# Editing a nanobody against a DUF951 protein

The surface this nanobody covers combines short stretches of strand with loops rich in cysteine and glycine, and it mixes hydrophobic side chains with charged ones. It belongs to a DUF951 domain-containing protein from Bacillota.

Target: MKKYKVDDIVSLKKGHPCGENLWQIQRMGADIKLKCLGCDKNIWMKRLDFDKKIRKIKDKDGKMVAIVNYNPEEE

Starting nanobody: EVQLVESGGGLVQPGGSLRLSCAASGFTISTYIIAWFRQAPGKEREGVSGILGVVGRTYYADSVKGRFTISSDNAKNTVYLQMNSLRPEDTAVYYCARTVIRNGRPLLASGATYWGKGTLVTVSS

Modelled complex:
């Protein structure tokens, strides 16, 4: 099971209209609050939708890796 | 209070080098785009280089590519601009700014919301 937490940096299937596809998780619950790192705008998304749309996550080395291969225990 | 403080400006000969520093306080720089802008006398402020420190993503104006290198030290909350092969046309007041992408472009002055007071770089010919 893939796990992510507040402050993790992720990319989604589709980027933000500003041209960036890097997001920081600001808040987690039934909804996820995400900040676009290109334009600083916040969006909210249902957690189930987020789980379908997340594609990459930043690892401990700063590298964006595919979420399906990500192991948070190694962080 | 958000603050950006530039340092490292000075007088240098053409072909010389300078390193500018931008020390930030009141926020953590790593998840914001921090950029250098410059303004020569009689000209508009123009974007030079920017960095999104959390992933090391960098942006450069075409006029400085290959000569300038932007970097960040997230632990010191500081951004650096290494300027090599300086030319008289690089003479300007250099400003550090917290900025956002606007109209798909990361180095527009209109995208900047916080500015430092600037540091003067003079390249004498």
């Amino acid at each position: 099971m893939k796990k992510y937490k507040v402050d993790d940096i992720v990319s989604l299937k589709k980027g933000h209209p500003c041209g960036e596809n890097l997001w920081q998780i600001q808040r987690m619950g039934a909804d996820i609050k995400l900040k676009c790192l290109g334009c600083d705008k916040n969006i909210w998304m249902k957690r189930l939708d987020f789980d379908k749309k997340i594609r990459k996550i930043k690892d401990k080395d700063g590298k964006m890796v595919a979420i399906v291969n990500y192991n948070p225990e190694e962080e | 209070e958000v603050q950006l403080v530039e340092s490292g400006g000075g007088l240098v000969q053409p072909g010389g080098s300078l390193r500018l520093s931008c020390a930030a306080s009141g926020f953590t720089i790593s998840t914001y785009i921090i950029a250098w802008f410059r303004q020569a006398p009689g000209k508009e402020r123009e974007g030079v280089s920017g960095i999104l420190g959390v992933v090391g993503r960098t942006y450069y104006a075409d006029s400085v590519k290959g000569r300038f290198t932007i970097s960040s030290d997230n632990a010191k909350n500081t951004v650096y601009l290494q300027m090599n092969s300086l030319r008289p046309e690089d003479t300007a007041v250099y400003y550090c700014a917290r900025t956002v992408i606007r109209n798909g472009r990361p180095l527009l002055a209109s995208g900047a919301t916080y500015w430092g007071k600037g540091t003067l770089v003079t390249v004498s010919s």

All structures and binding outcomes here are computed, not measured. Numbering runs sequentially along each chain rather than following an antibody scheme. Edits fall in the nanobody's binding loops, CDR1 to CDR3, and target residues are labelled as such. Each trial starts from the best design so far, called the template.

## Arg57 to Lys, Ile101 to Leu

Problem: Arg57 in CDR2 forms a salt bridge with target Glu20. Ile101 in CDR3 rests on target Gly38, their backbones hydrogen-bonded. Can a variant with Lys57 and Leu101 out-bind the starting design?

Solution: Yes, it is predicted to, and it becomes the template. Those contacts persist, Leu101 also reaches target Cys18, and Gly104 gains a backbone hydrogen bond to that cysteine. Leucine's shape may seat CDR3 better, though neither edit is tested alone.

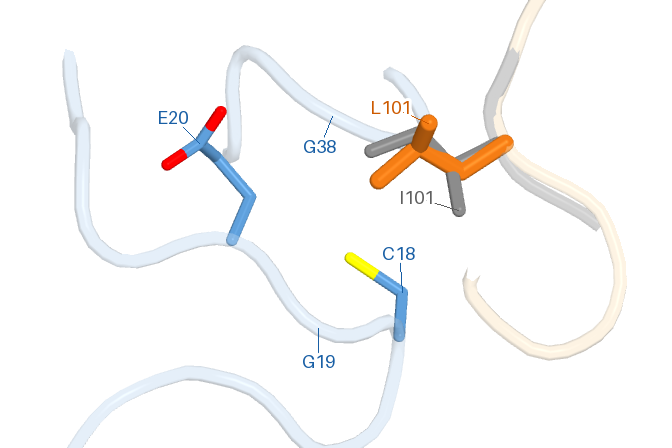
Ile101 to Leu, old side chain gray and new orange, with target Cys18, Gly19, Glu20 and Gly38 in blue. Here and below, any dashes link polar atoms that lie close in one sampled model; a bond that most other predictions lack is treated as absent in the text.

## Val55 to Phe, Tyr59 to His

Problem: In CDR2, Val55 lies against target Leu22, while Tyr59 grazes target Glu20. What's the likely effect of Phe55 with His59?

Solution: Likely a large loss in binding. No reliable bound arrangement emerges, so contacts cannot explain it, but phenylalanine may be too bulky here.

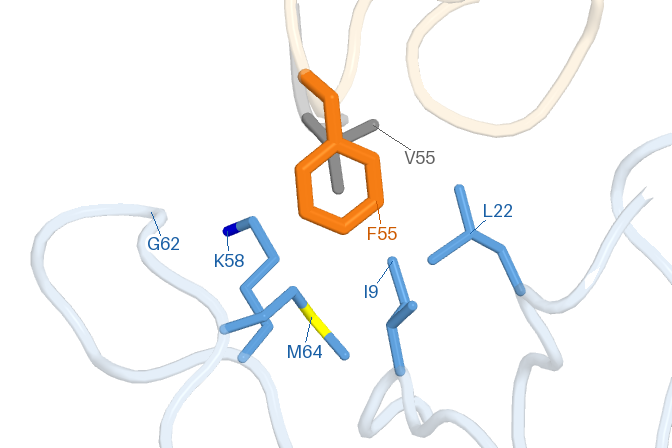
Val55 to Phe, with target Ile9, Leu22 and Lys58.

## Val54 to Met, Val55 to Ser

Problem: Val54 in CDR2 touches target Ile9 and Lys58, and Val55 covers target Leu22. Would you keep a variant with Met54 and Ser55, or drop it?

Solution: Drop it; predicted binding suffers badly. Its placement is uncertain, but a longer chain and a small polar one may both match this hydrophobic patch poorly.

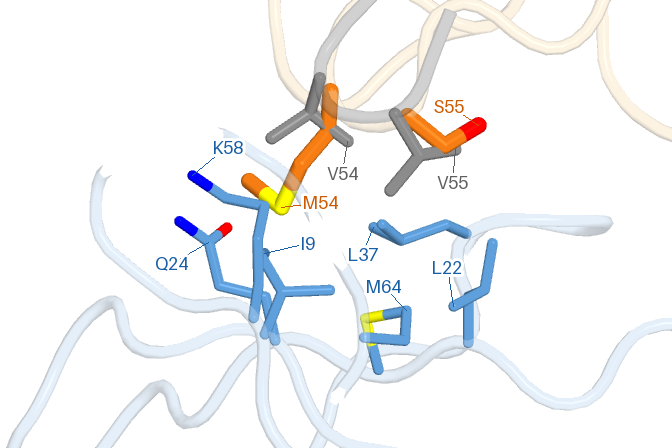
Val54 to Met and Val55 to Ser, overlaid on the template's pose, with target Ile9, Leu22 and Lys58.

## Thr31 to Tyr, Leu101 to Val

Problem: Thr31 in CDR1 skims target Ile9, Gln24, Lys35 and Leu37, while Leu101 spans target Cys18 and Gly38. How does Tyr31 with Val101 stack up against the template?

Solution: Far behind it in predicted binding, with no dependable pose. Tyrosine might crowd the strands, or valine might fall short of target Cys18.

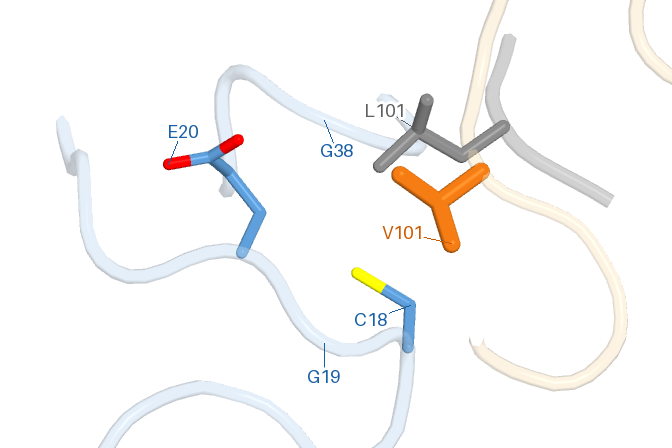
Leu101 to Val, with target Cys18 and Gly38.

## Ile33 to Met, Lys57 to Gly

Problem: Ile33 in CDR1 meets target Gly38, and Lys57 pairs with target Glu20. Is a variant with Met33 and Gly57 going to bind worse?

Solution: Yes, far worse in the prediction, which leaves the complex unsettled. Glycine cannot make the salt bridge, a plausible cost, although methionine may contribute.

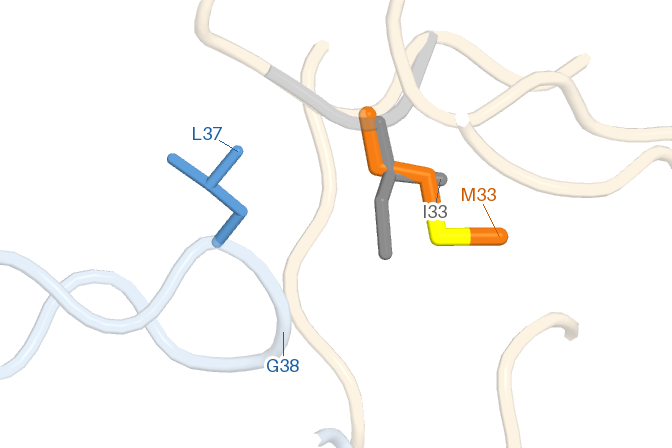
Ile33 to Met, overlaid on the template's pose, with target Leu37 and Gly38.

## Val55 to Lys, Val100 to His

Problem: Val55 contacts target Leu22, and Val100 in CDR3 sits against target Cys39 and Asp40. Would Lys55 with His100 bind better or worse than the template?

Solution: Much worse, as modelled, and without a clear pose. Both sites may prefer compact nonpolar side chains to larger polar ones.

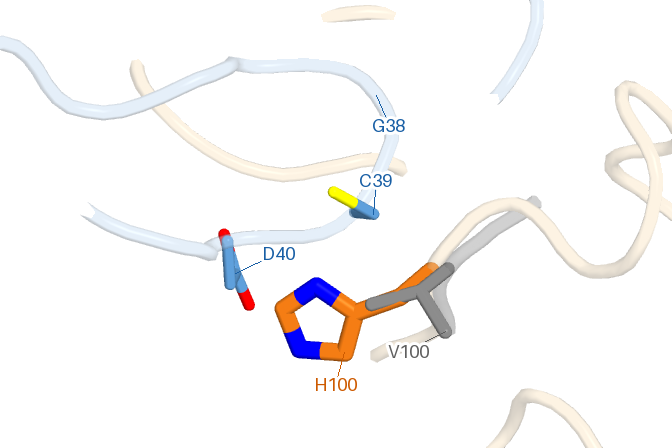
Val100 to His, overlaid on the template's pose, with target Cys39 and Asp40.

## Leu52 to Phe, Gly104 to Glu

Problem: Leu52 in CDR2 leans on target Leu37, and Gly104 in CDR3 shares a backbone hydrogen bond with target Cys18. Can Phe52 with Glu104 out-bind the template?

Solution: No, it is predicted to fall far short, with no trustworthy placement. The ring may not fit, or target Glu20 may repel the added acid.

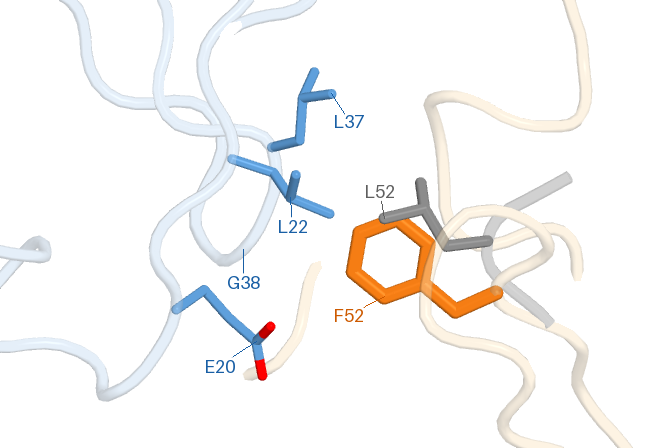
Leu52 to Phe, with target Glu20, Leu22 and Leu37.

## Ile33 to Arg, Tyr59 to His

Problem: Ile33 rests on target Gly38, and Tyr59 only brushes target Glu20. What's the likely effect of Arg33 with His59?

Solution: Likely a gain in binding, and both edits enter the template. Arg33 still touches target Gly38, adding a salt bridge to target Glu20 and a hydrogen bond to the backbone of target Leu37. Thr31 now engages target Gln24 and Lys35, while Gly104 loses its backbone bond.

His59 makes no lasting contact, so arginine is the likelier contributor. Tolerance of His59 here also points to Phe55 as the trouble in their earlier pairing.

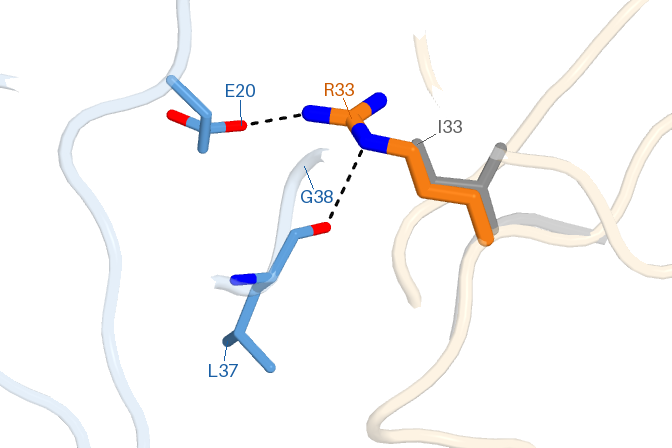
Ile33 to Arg, with target Glu20, Leu37 and Gly38.

## Val54 to Gln, Thr99 to His

Problem: Val54 lies against target Ile9 and Lys58, and Thr99 in CDR3 hardly reaches target Asp40. Would you keep Gln54 with His99, or drop the pair?

Solution: Drop it; computed binding falls sharply and the pose is doubtful. A polar amide may be a poor partner for target Ile9.

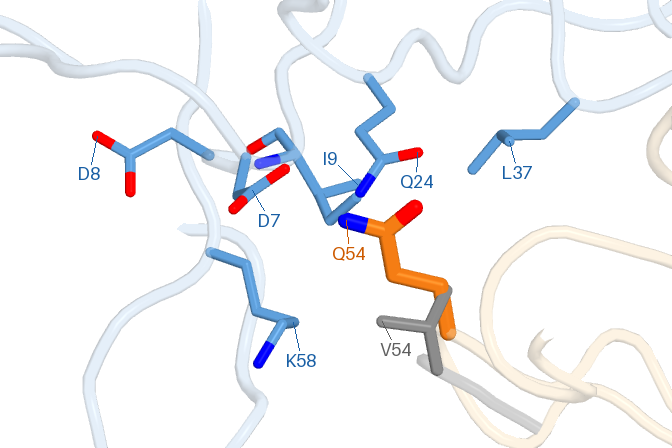
Val54 to Gln, overlaid on the template's pose, with target Ile9 and Lys58.

## Tyr32 to His, Leu101 to Asn

Problem: Tyr32 in CDR1 contacts target Asp40, while Leu101 now nestles among target Cys18, Gly19, Glu20 and Gly38. How does His32 with Asn101 compare with the template?

Solution: Far behind it in expected binding, with no settled interface. Asparagine approaches leucine in size, so its polarity may matter, but the smaller ring at 32 could too.

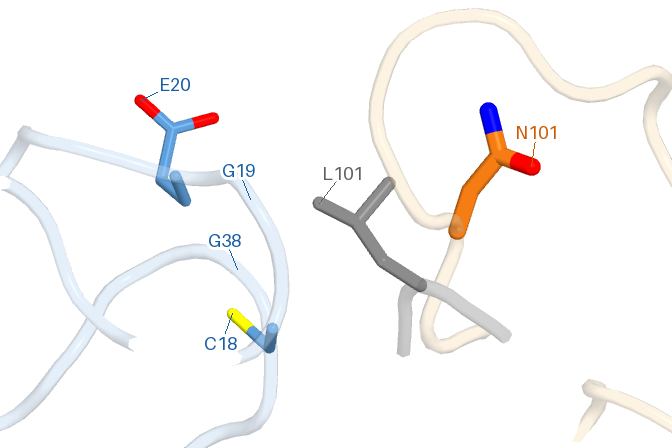
Leu101 to Asn, with target Cys18, Gly19, Glu20 and Gly38.

## Thr31 to Ser, Thr99 to Tyr

Problem: Thr31 touches target Gln24 and hydrogen-bonds through its backbone to target Lys35. Thr99 grazes target Asp40. Is Ser31 with Tyr99 going to bind worse?

Solution: Yes, much worse by prediction, and its position is unresolved. Serine lacks a methyl group that may aid packing, while tyrosine could distort CDR3.

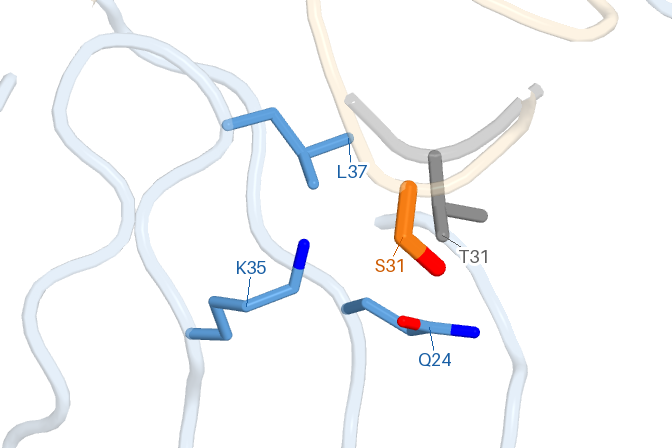
Thr31 to Ser, overlaid on the template's pose, with target Gln24 and Lys35.

## Arg98 to Pro, Leu101 to Gly

Problem: Arg98 in CDR3 skims target Asp40, and Leu101 bridges the target's Cys18 and Gly38 loops. Would Pro98 with Gly101 bind better or worse?

Solution: Far worse than the template, as computed, with no convincing pose. Glycine removes the bridging side chain and proline restricts the backbone, so either could unseat CDR3.

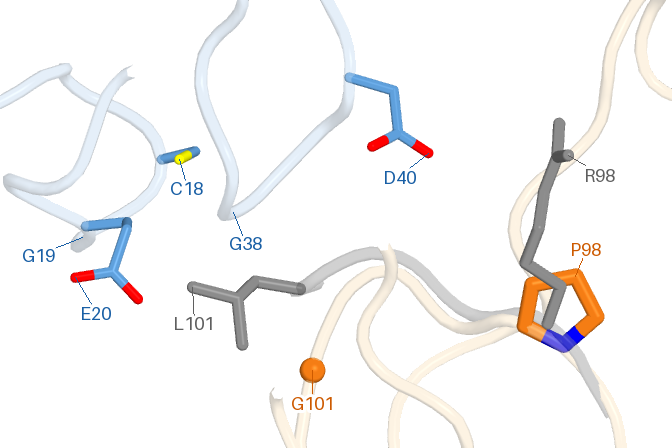
Arg98 to Pro and Leu101 to Gly, overlaid on the template's pose, with target Cys18, Gly38 and Asp40.

## Leu52 to Glu, Val55 to Asp

Problem: Leu52 and Val55 cover target Leu37 and Leu22, respectively. Can Glu52 with Asp55 out-bind the template?

Solution: No, predicted binding falls far short, and no firm placement emerges. Burying acids against leucines, close to target Glu20, is probably costly.

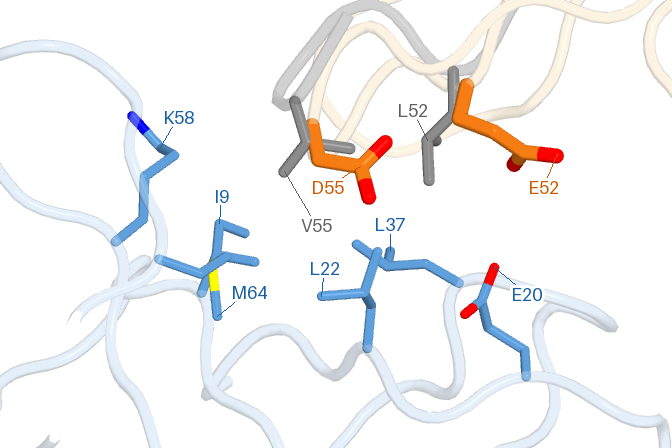
Leu52 to Glu and Val55 to Asp, overlaid on the template's pose, with target Glu20, Leu22 and Leu37.

## Thr31 to Trp, Val100 to Tyr

Problem: Thr31 engages target Gln24 and Lys35, and Val100 rests on target Cys39. What's the likely effect of Trp31 with Tyr100?

Solution: Likely a steep loss in binding. The complex is too uncertain to read, but one or both rings may lack room.

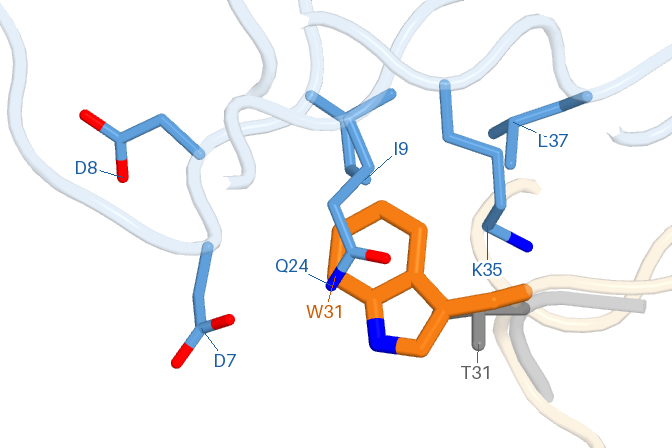
Thr31 to Trp, overlaid on the template's pose, with target Ile9, Gln24 and Lys35.

## Tyr32 to Phe, Val54 to Phe

Problem: Tyr32 meets target Asp40, and Val54 meets target Ile9 and Lys58. Would you keep or drop a variant with phenylalanine at both?

Solution: Drop it; modelled binding suffers greatly, leaving no reliable pose. The missing hydroxyl at 32 or the added bulk at 54 could be responsible.

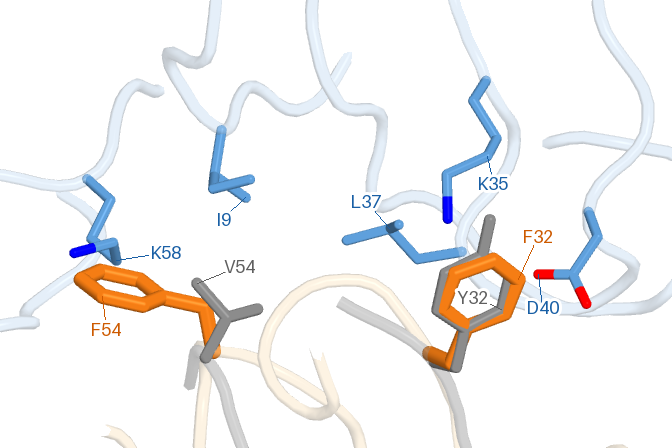
Tyr32 to Phe and Val54 to Phe, overlaid on the template's pose, with target Ile9, Asp40 and Lys58.

## Thr31 to Ser, Gly104 to Leu

Problem: Thr31 contacts target Gln24 and Lys35, while Gly104 only brushes target Cys18. How does Ser31 with Leu104 stack up against the template?

Solution: Far behind it in predicted binding, with an ill-defined interface. A second loss involving Ser31 suggests threonine's methyl matters, though serine is accompanied by another edit both times.

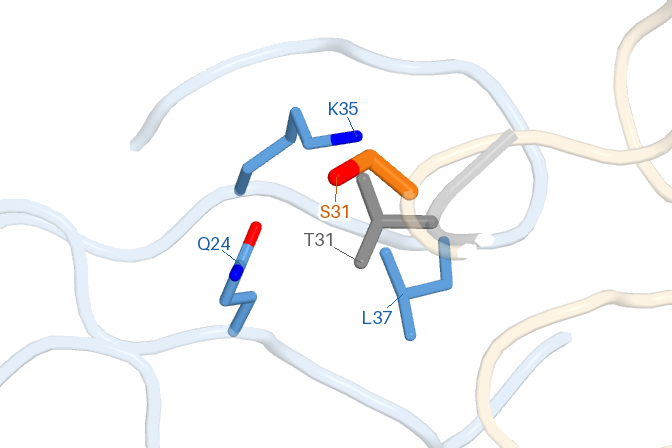
Thr31 to Ser, overlaid on the template's pose, with target Gln24, Lys35 and Leu37.

## Gly56 to Asn, Gly104 to Lys

Problem: Gly56 in CDR2 has no consistent target contact, and Gly104 grazes target Cys18. Is Asn56 with Lys104 going to bind worse?

Solution: No, it is predicted to bind better, and it becomes the template. Lys104 lies against target Gly19, while Asn56 finds no steady partner. Lysine's reach and charge may suit the loop bearing target Glu20, though asparagine could help indirectly.

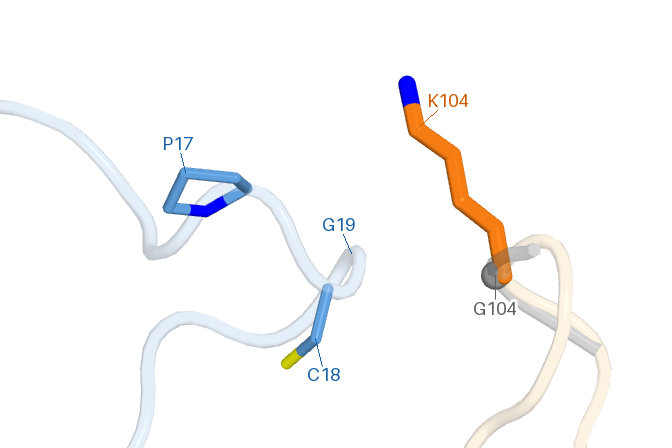
Gly104 to Lys, with target Pro17, Cys18 and Gly19.

## Val100 to Ala, Leu101 to Lys

Problem: Val100 touches target Cys39 and Asp40, and Leu101 fits against target Cys18, Gly19 and Gly38. Would Ala100 with Lys101 bind better or worse?

Solution: Far worse than the template, by prediction. Lys101 keeps the packing and backbone bond with target Gly38, hydrogen-bonds to the backbone of target Gly19 and forms a salt bridge with target Glu20. However, Arg33 loses its bonds to target Glu20 and Leu37, and the edited residues no longer pack against target Cys18 and Asp40. The new salt bridge seems to displace an existing one while packing is lost.

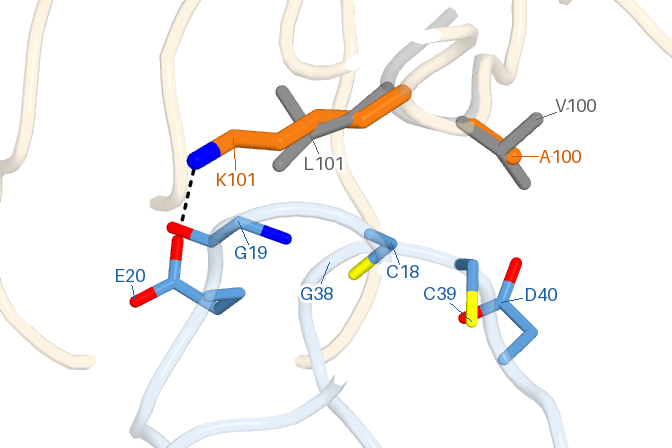
Val100 to Ala and Leu101 to Lys, with target Cys18, Glu20, Cys39 and Asp40.

## The resulting design

The best design carries Ile33 to Arg, Gly56 to Asn, Arg57 to Lys, Tyr59 to His, Ile101 to Leu and Gly104 to Lys. It is predicted to bind far better than the start, with a confidently modelled interface.

Final nanobody: EVQLVESGGGLVQPGGSLRLSCAASGFTISTYRIAWFRQAPGKEREGVSGILGVVNKTHYADSVKGRFTISSDNAKNTVYLQMNSLRPEDTAVYYCARTVLRNKRPLLASGATYWGKGTLVTVSS

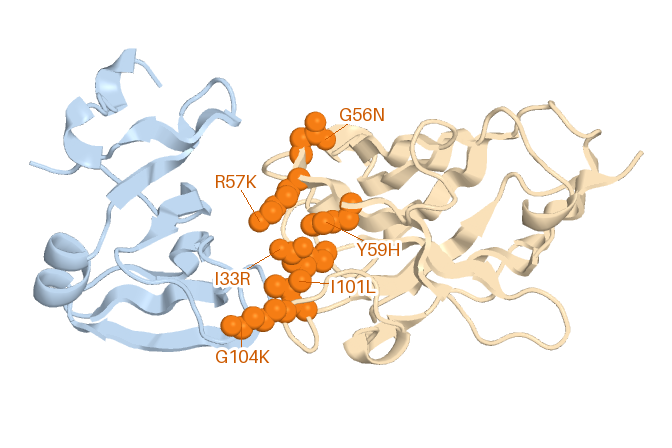
The final complex, target pale blue and nanobody pale orange, with side chains that differ from the start as orange spheres.

## What this target wants

The predictions favor positive side chains around the target's Glu20 loop: Arg33 and Lys57 pair with that acid, and Lys104 rests on target Gly19. They also favor modestly sized aliphatic residues, with Leu52, Val54 and Val55 covering target Leu37, Ile9 and Leu22, Val100 meeting target Cys39 and Asp40, and Leu101 spanning two loops while its backbone bonds to target Gly38. Thr31 and Tyr32 complete the interface at target Gln24, Lys35 and Asp40.

Because edits come in pairs, individual preferences remain inferences. Still, the predictions argue against aromatic, polar or charged replacements at the aliphatic positions, against altering Thr31 or Tyr32, and against adding a charge that competes with an existing salt bridge.